Shaping a minibinder against a DUF411 domain-containing protein

The binder covers a surface of the target, a DUF411 domain-containing protein, that is built mostly from loops. It includes a cluster of cysteines, a nonpolar stretch rich in methionine, valine and proline, and several charged side chains.

Target sequence: MIKRAAFLLIATLAGGQAALAQETLTQKTQAPNTQAQTQEQSDLVVYKDPNCGCCTDWVKHVEQSGLNLDVRMSANMGEVKQFYGISPQLRSCHTAVSAAGYVFEGHVPAKLVQQFLANPPAGGHGLTVPAMPVGSPGMEVGDKFMPYQVLQLNNDGSVEVYASIDKQADQY

Starting binder, 77 residues: NRMERKIDEKVEEEFSEFSEKQREKVREMLRELAKQGLTEEDLEKLVRKVRENIWRSDSALPVKDDDGTWTYIPWSQ

A model of the two together, with the target as the first chain:
């Protein structure tokens, strides 16, 4: 409205649709539910089971890289993963979703989350690290390490390798 | 060996409410990590991480293939 709807005959509104009953408008192509506002204030929304400690450790890893996270507890992570289209063989403990709707499943290294967000591959829907490979970010147990791949999920349902993490040091 | 017996005992104790197929997946993962040298403290941490996280979160579980690569299967499978 304000700016864009000034002469569009739409009602008045301050921050966008936000608070006002302008009749405004345009439609709120922006707003209300958790999508626009929460995503605008947070880089990722992270769904986790209340008792998942490695999920919390992953959140700390990503926050240390400079991203802002909104953590939400869910009693039914299977429904979350089904909603975001993550097939059972590709699932991990937590599910993170960016403001633009990209999905980051599991213990994806923060540098790769940022790399994907900065330059999303064409047709890319997100990244997953299936399961909880020991030594991945949030799953560290001393020097024990399971080499793993970060897989790209595509909008057409295909999956491809995005990166291979062969040594614990390579993921930081 | 002693660590493999401890793995078997811990899996029987901590995963008694799950199926034998699920317990075998956990044993296989822990045995592979034991090849890297696993202390009892490491075993306790690993068992706790797996028990608290995998089935509540609907996570897949890693399995090592004959060629040494890791693949993934659903926890319920």
């Amino acid at each position: 409205m304000i700016k864009r709807a000034a002469f569009l005959l739409i009602a008045t509104l301050a921050g966008g649709q936000a608070a006002l009953a302008q009749e405004t408008l345009t439609q709120k192509t922006q707003a209300p539910n958790t999508q626009a506002q929460t995503q605008e204030q947070s880089d990722l929304v992270v769904y986790k089971d209340p008792n998942c400690g490695c999920c919390t450790d992953w959140v700390k890893h990503v926050e240390q890289s400079g991203l802002n996270l909104d953590v939400r507890m869910s009693a039914n992570m299977g429904e979350v993963k089904q909603f975001y289209g993550i097939s059972p063989q590709l699932r991990s403990c937590h599910t993170a979703v960016s403001a633009a709707g990209y999905v980051f499943e599991g213990h994806v290294p923060a540098k790769l989350v940022q790399q994907f967000l900065a330059n999303p591959p064409a047709g890319g829907h997100g990244l997953t690290v299936p399961a909880m490979p020991v030594g991945s970010p949030g799953m560290e147990v001393g020097d024990k390490f399971m080499p793993y791949q970060v897989l790209q999920l595509n909008n057409d349902g295909s999956v491809e390798v995005y990166a291979s993490i062969d040594k614990q040091a390579d993921q930081y | 060996n002693r660590m493999e017996r401890k793995i078997d005992e811990k899996v029987e104790e901590e995963f008694s409410e799950f199926s034998e197929k699920q317990r075998e997946k956990v044993r296989e993962m822990l045995r592979e990590l034991a090849k890297q040298g696993l202390t009892e403290e490491d075993l306790e941490k690993l068992v706790r991480k797996v028990r608290e996280n995998i089935w509540r979160s609907d996570s897949a579980l890693p399995v090592k293939d004959d060629d040494g690569t890791w693949t993934y299967i659903p926890w319920s499978q």

All binding results and structures here come from computation, and none from measurement. Every swap is in the binder, and each design is made from and compared with the running best, initially the starting binder.

Does N53Q improve affinity for the target? No, predicted affinity is steady, and the swap is not kept. In the binder's third helix, glutamine offers the same amide as asparagine on a longer arm, and it meets the same target residues, Cys52, Cys54 and Met132.

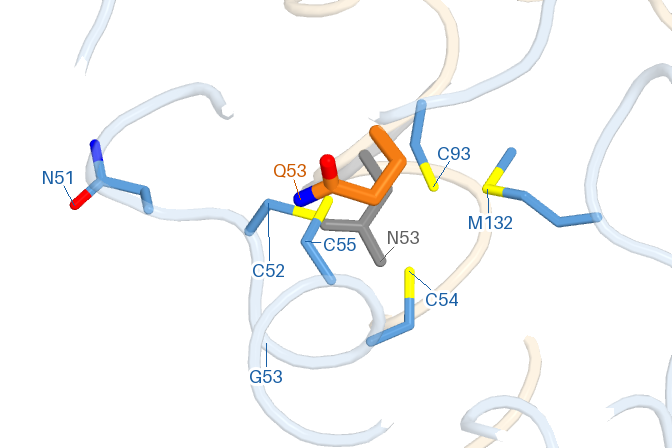
N53Q near target Cys52, Cys54 and Met132, with the old side chain gray, the new one orange and target residues blue. Here and below, any dashes link polar atoms that lie close in one sampled model; the text follows the consensus of the predictions, so the two can differ.

Could L46K/A60I/Y72W boost binding? No, predicted binding falls sharply. Beforehand, the binder's third-helix Leu46 rests on target Val134 and Val141, while its strand residues Ala60 and Tyr72 meet target Gln89 and Arg91, and Pro130 and Ala131, respectively. The new design cannot be placed reliably. A charge against two valines is a plausible cost, but no swap is isolated.

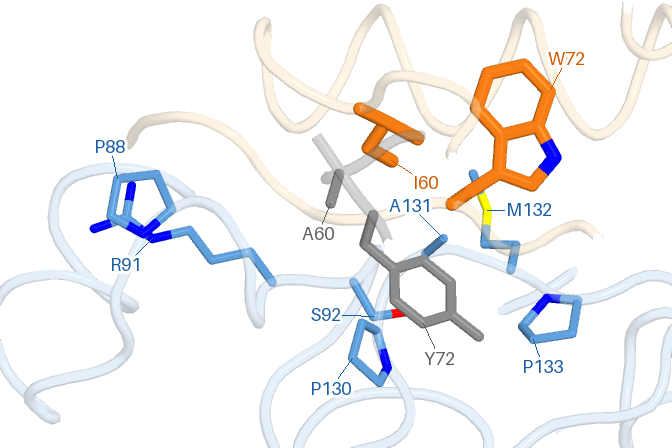
Y72W and A60I, overlaid on the earlier pose, near target Arg91, Pro130 and Ala131.

Is binding gained or reduced with D42K/N53K/S59G? Greatly reduced, the model predicts, with no dependable bound arrangement. Binder Asp42, in the third helix, forms a salt bridge with target Lys144, which a lysine could repel. The other swaps put a charge where the binder meets the target's cysteines and remove the loop side chain touching target Ser92. Any of these may contribute.

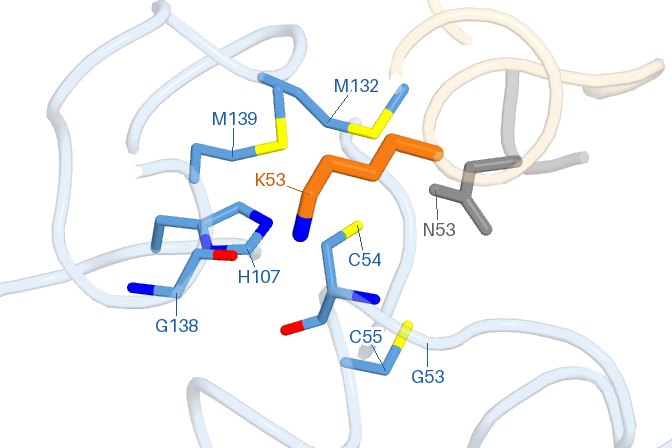
N53K, overlaid on the earlier pose, near target Cys54, His107 and Met132.

Would R56G improve affinity? Yes, predicted affinity improves, and this becomes the running best. The binder's loop arginine lies against target Asp49, which glycine only grazes. Binder Lys49 gains a salt bridge with target Asp57, and binder Asn53 trades target Cys52 for Cys93, though binder Ser57 loses a hydrogen bond. Glycine's flexibility may let its neighbours settle more favorably.

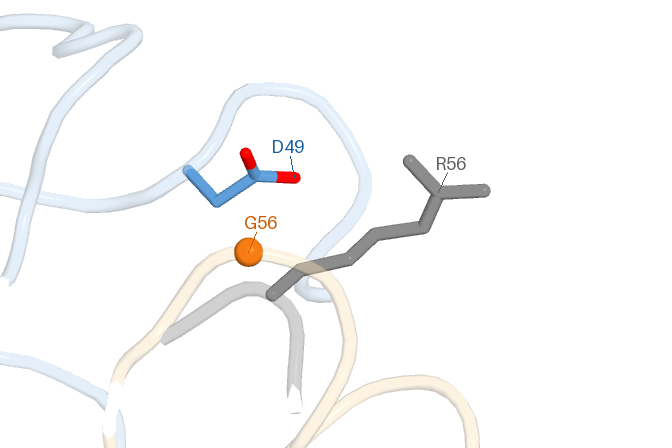
R56G beside target Asp49.

Could S59W strengthen binding? No, it is expected to weaken it. The binder's loop serine touches target Ser92 and hydrogen-bonds to the backbone of target Arg91. Tryptophan reaches further, to target Ala131 and Met132, but gives up that bond, and binder Ser57 and Asp58 lose contacts. Its bulk may unsettle the loop.

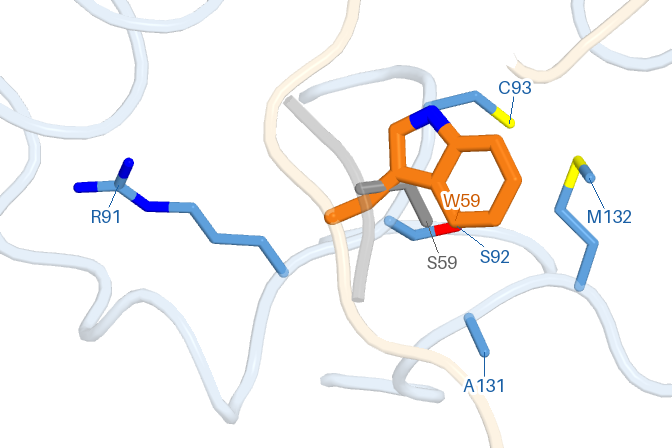
S59W among target Arg91, Ser92, Ala131 and Met132.

Does binding rise or fall with L46R/E52Y/P74L? It falls steeply in the prediction, and no convincing complex emerges. Binder Leu46 again gives way to a charge at the target's valines, which may be costly. However, the design also replaces third-helix Glu52, at the fringe of the target's cysteines, and second-strand Pro74, which rests on target Pro88, so the cause stays open.

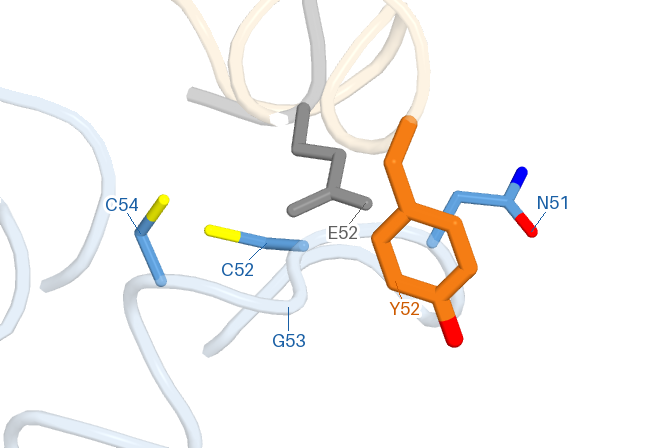
E52Y, overlaid on the earlier pose, near target Asn51, Cys52, Gly53 and Cys54.

Is affinity improved by Q36S/E52T/D58S? No, predicted affinity drops greatly, leaving the binder's placement uncertain. In the running best, second-helix Gln36 hydrogen-bonds to the backbone of target Phe145, and binder loop residue Asp58 pairs with target Arg91. Serine may be too short for the first role and lacks the charge for the second. Binder Glu52 has little contact to lose, but the effects cannot be separated.

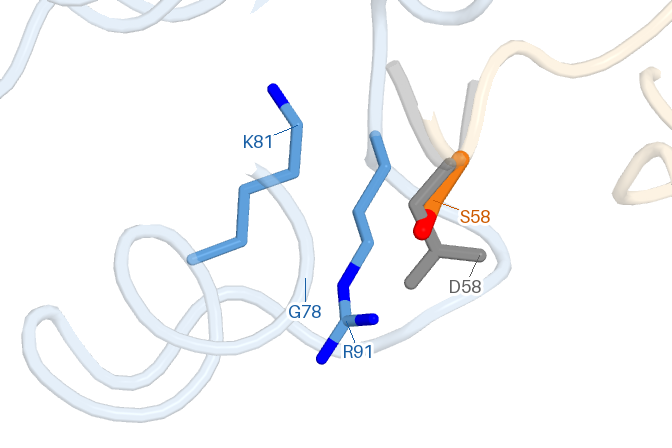
D58S near target Gly78, Lys81 and Arg91.

Could L33M boost binding? Yes, the predicted boost is large, making this the running best. In the binder's second helix, leucine touches target Val134 and Met146. Methionine keeps both and adds Phe145, perhaps because its longer, unbranched chain fits this nonpolar patch better. Binder Glu52 and Asn53 also gain hydrogen bonds to the target backbone at Gly53 and Cys93.

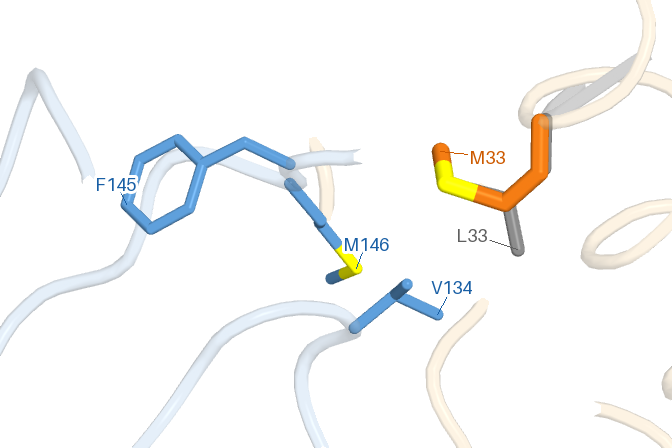
L33M beside target Val134, Phe145 and Met146.

Is binding gained or reduced with N1S/W55R/A60N? Gained, by prediction, and all three swaps carry forward. In the binder's first strand, Ala60 makes a backbone hydrogen bond with target Arg91, whereas asparagine bonds to the backbones of both Pro88 and Arg91 and adds contact with target Ala131. Binder loop position 55 leaves target Asn51 and just brushes Asp49, while position 1 has no lasting contact. Asn60 is a plausible contributor, but it is not tested alone.

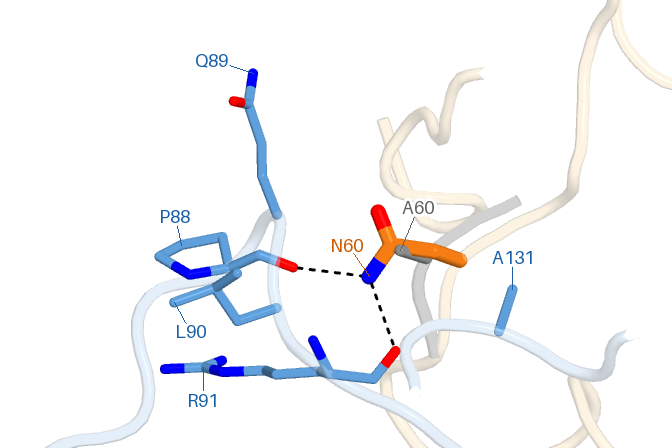
A60N near target Pro88, Gln89, Arg91 and Ala131.

Does M33F/V50A/L61R improve affinity? No, computed affinity drops sharply. Phenylalanine keeps methionine's contacts with target Val134 and Met146 but loses the one it now makes with Lys144. Binder positions 50, in the third helix, and 61, in the first strand, lose their light touch on target Met132, and binder Gln36 loses its hydrogen bond. The rigid ring, the smaller alanine or the new charge could each disturb the fit.

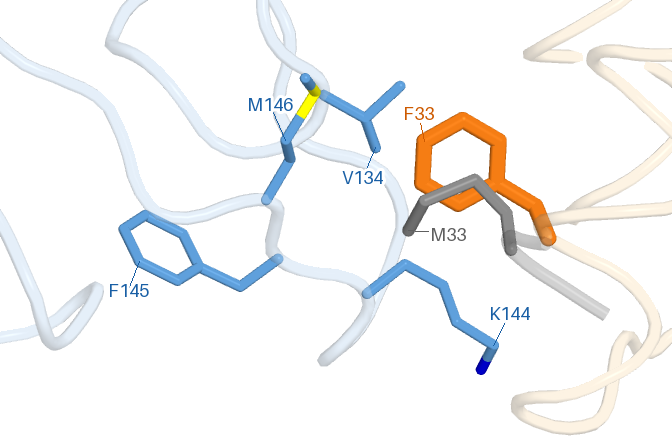
M33F beside target Val134, Lys144, Phe145 and Met146.

Might L61I strengthen binding? Yes, modelled binding improves, giving a new running best. Both side chains only skim target Ala131 and Met132, so local contacts do not explain the gain. Isoleucine generally suits strands and may steady this one. Elsewhere, binder Met29 gains contact with target Met146.

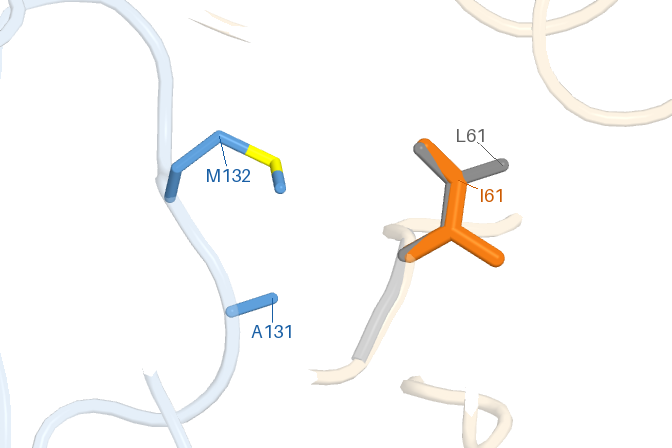
L61I near target Ala131 and Met132.

Does binding rise or fall with K25L? Neither; predicted binding is about unchanged, and the running best stands. Neither lysine nor leucine at this second-helix position keeps in contact with the target.

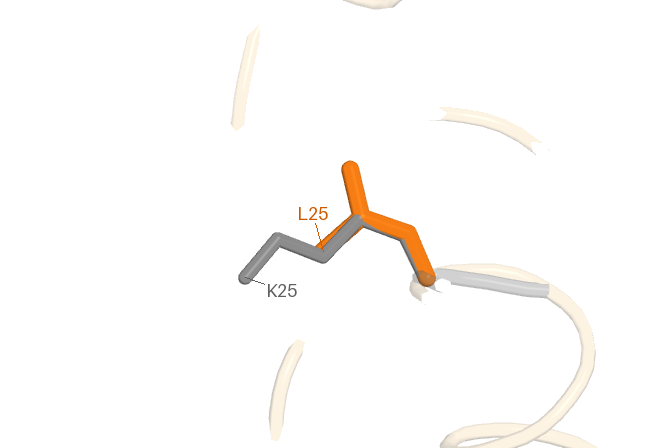
K25L, with no target residue close enough to draw.

Would S59E improve affinity? No, predicted affinity drops greatly. Glutamate loses serine's contact with target Ser92, binder Ser57 loses its hydrogen bond to target Cys93, present again in the running best, and binder Asp58 leaves target Gly78. Together with the tryptophan result, this suggests that the loop accommodates larger side chains poorly here.

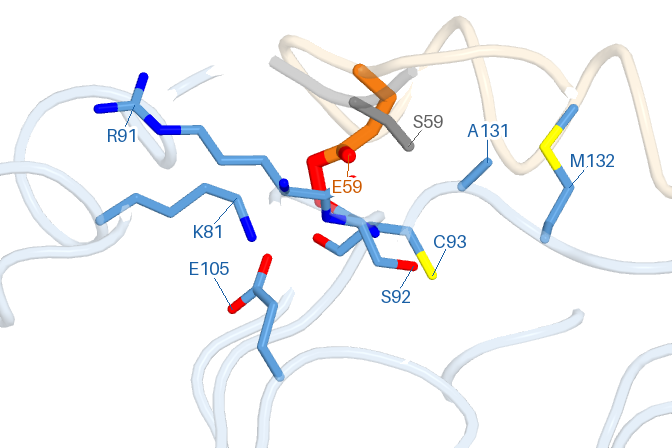
S59E near target Arg91, Ser92 and Cys93.

Could V50I/N53A/S59E boost binding? No, it is predicted to reduce it. Isoleucine touches target Met132 more lightly than valine does. Alanine gives up asparagine's hydrogen bond to target His107 and its contacts with Cys54 and Cys93, while glutamate again leaves target Ser92. The drop is smaller than with S59E alone, so it does not show that either companion swap is harmful.

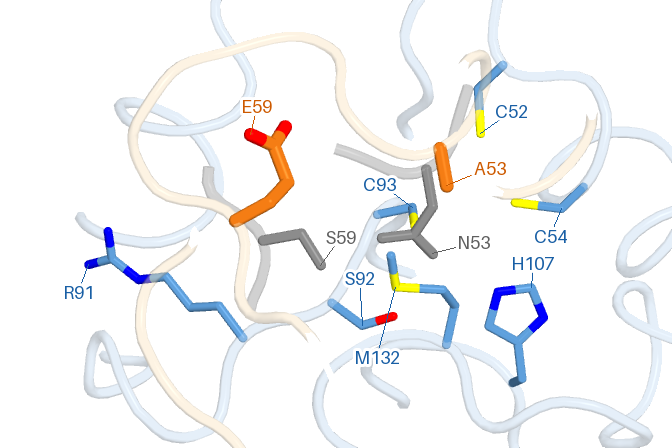
N53A and S59E near target Cys54, Ser92, Cys93 and His107.

Is binding gained or reduced with L38M? Neither; it stays about level in the model, and leucine is retained. This binder loop position loses contact with target Lys144 while binder Asp42 gains packing there, which may compensate.

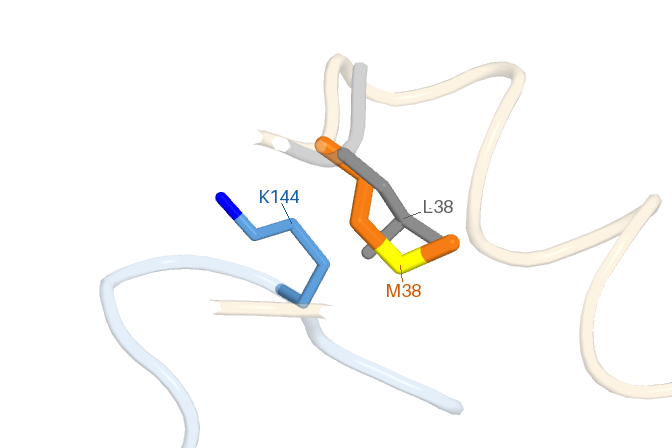
L38M beside target Lys144.

Does S57I improve affinity? No, predicted affinity falls a long way. Isoleucine in this binder loop still touches target Cys93 but lacks serine's hydroxyl, and the hydrogen bond to that residue's backbone disappears. Binder Met29, Met33 and Glu52 also lose contacts, suggesting that the serine helps position the wider interface.

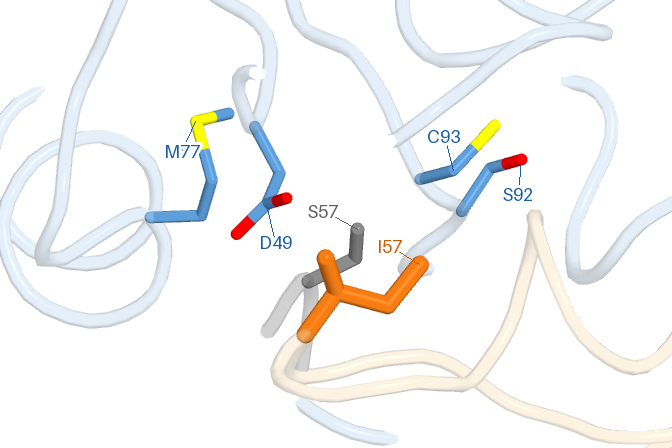
S57I near target Asp49, Met77, Ser92 and Cys93.

The best design overall carries N1S/L33M/W55R/R56G/A60N/L61I. It is predicted to bind far better than the start, with a confidently modelled interface.

Final sequence: SRMERKIDEKVEEEFSEFSEKQREKVREMLREMAKQGLTEEDLEKLVRKVRENIRGSDSNIPVKDDDGTWTYIPWSQ

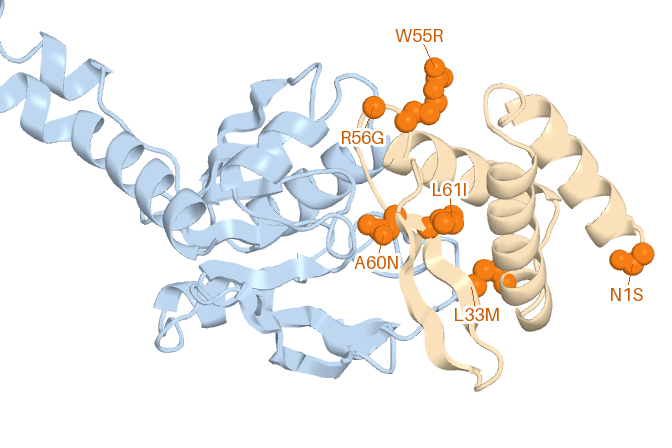
The final complex, with the target pale blue, the binder pale orange and side chains that differ from the start as orange spheres.

The predictions favor nonpolar binder side chains over target Val134, Val141 and Met146, especially flexible Met33, supported by Leu46 and Met29. Binder Pro62, Trp70, Tyr72 and Pro74 extend the packing along the strands. The favored design also pairs binder Asp42, Lys49 and Asp58 with target Lys144, Asp57 and Arg91, and uses the amides Gln36, Asn53 and Asn60 for hydrogen bonding, although no single swap shows these to be essential.

In and beside the binder's loop, the predictions favor glycine at 56, small polar serines at 57 and 59, and isoleucine at 61. They argue against larger replacements for either serine. Less certainly, because the evidence comes from combined swaps, they discourage a positive charge at 46, an aromatic ring at 33 and loss of the acids at 42 and 58.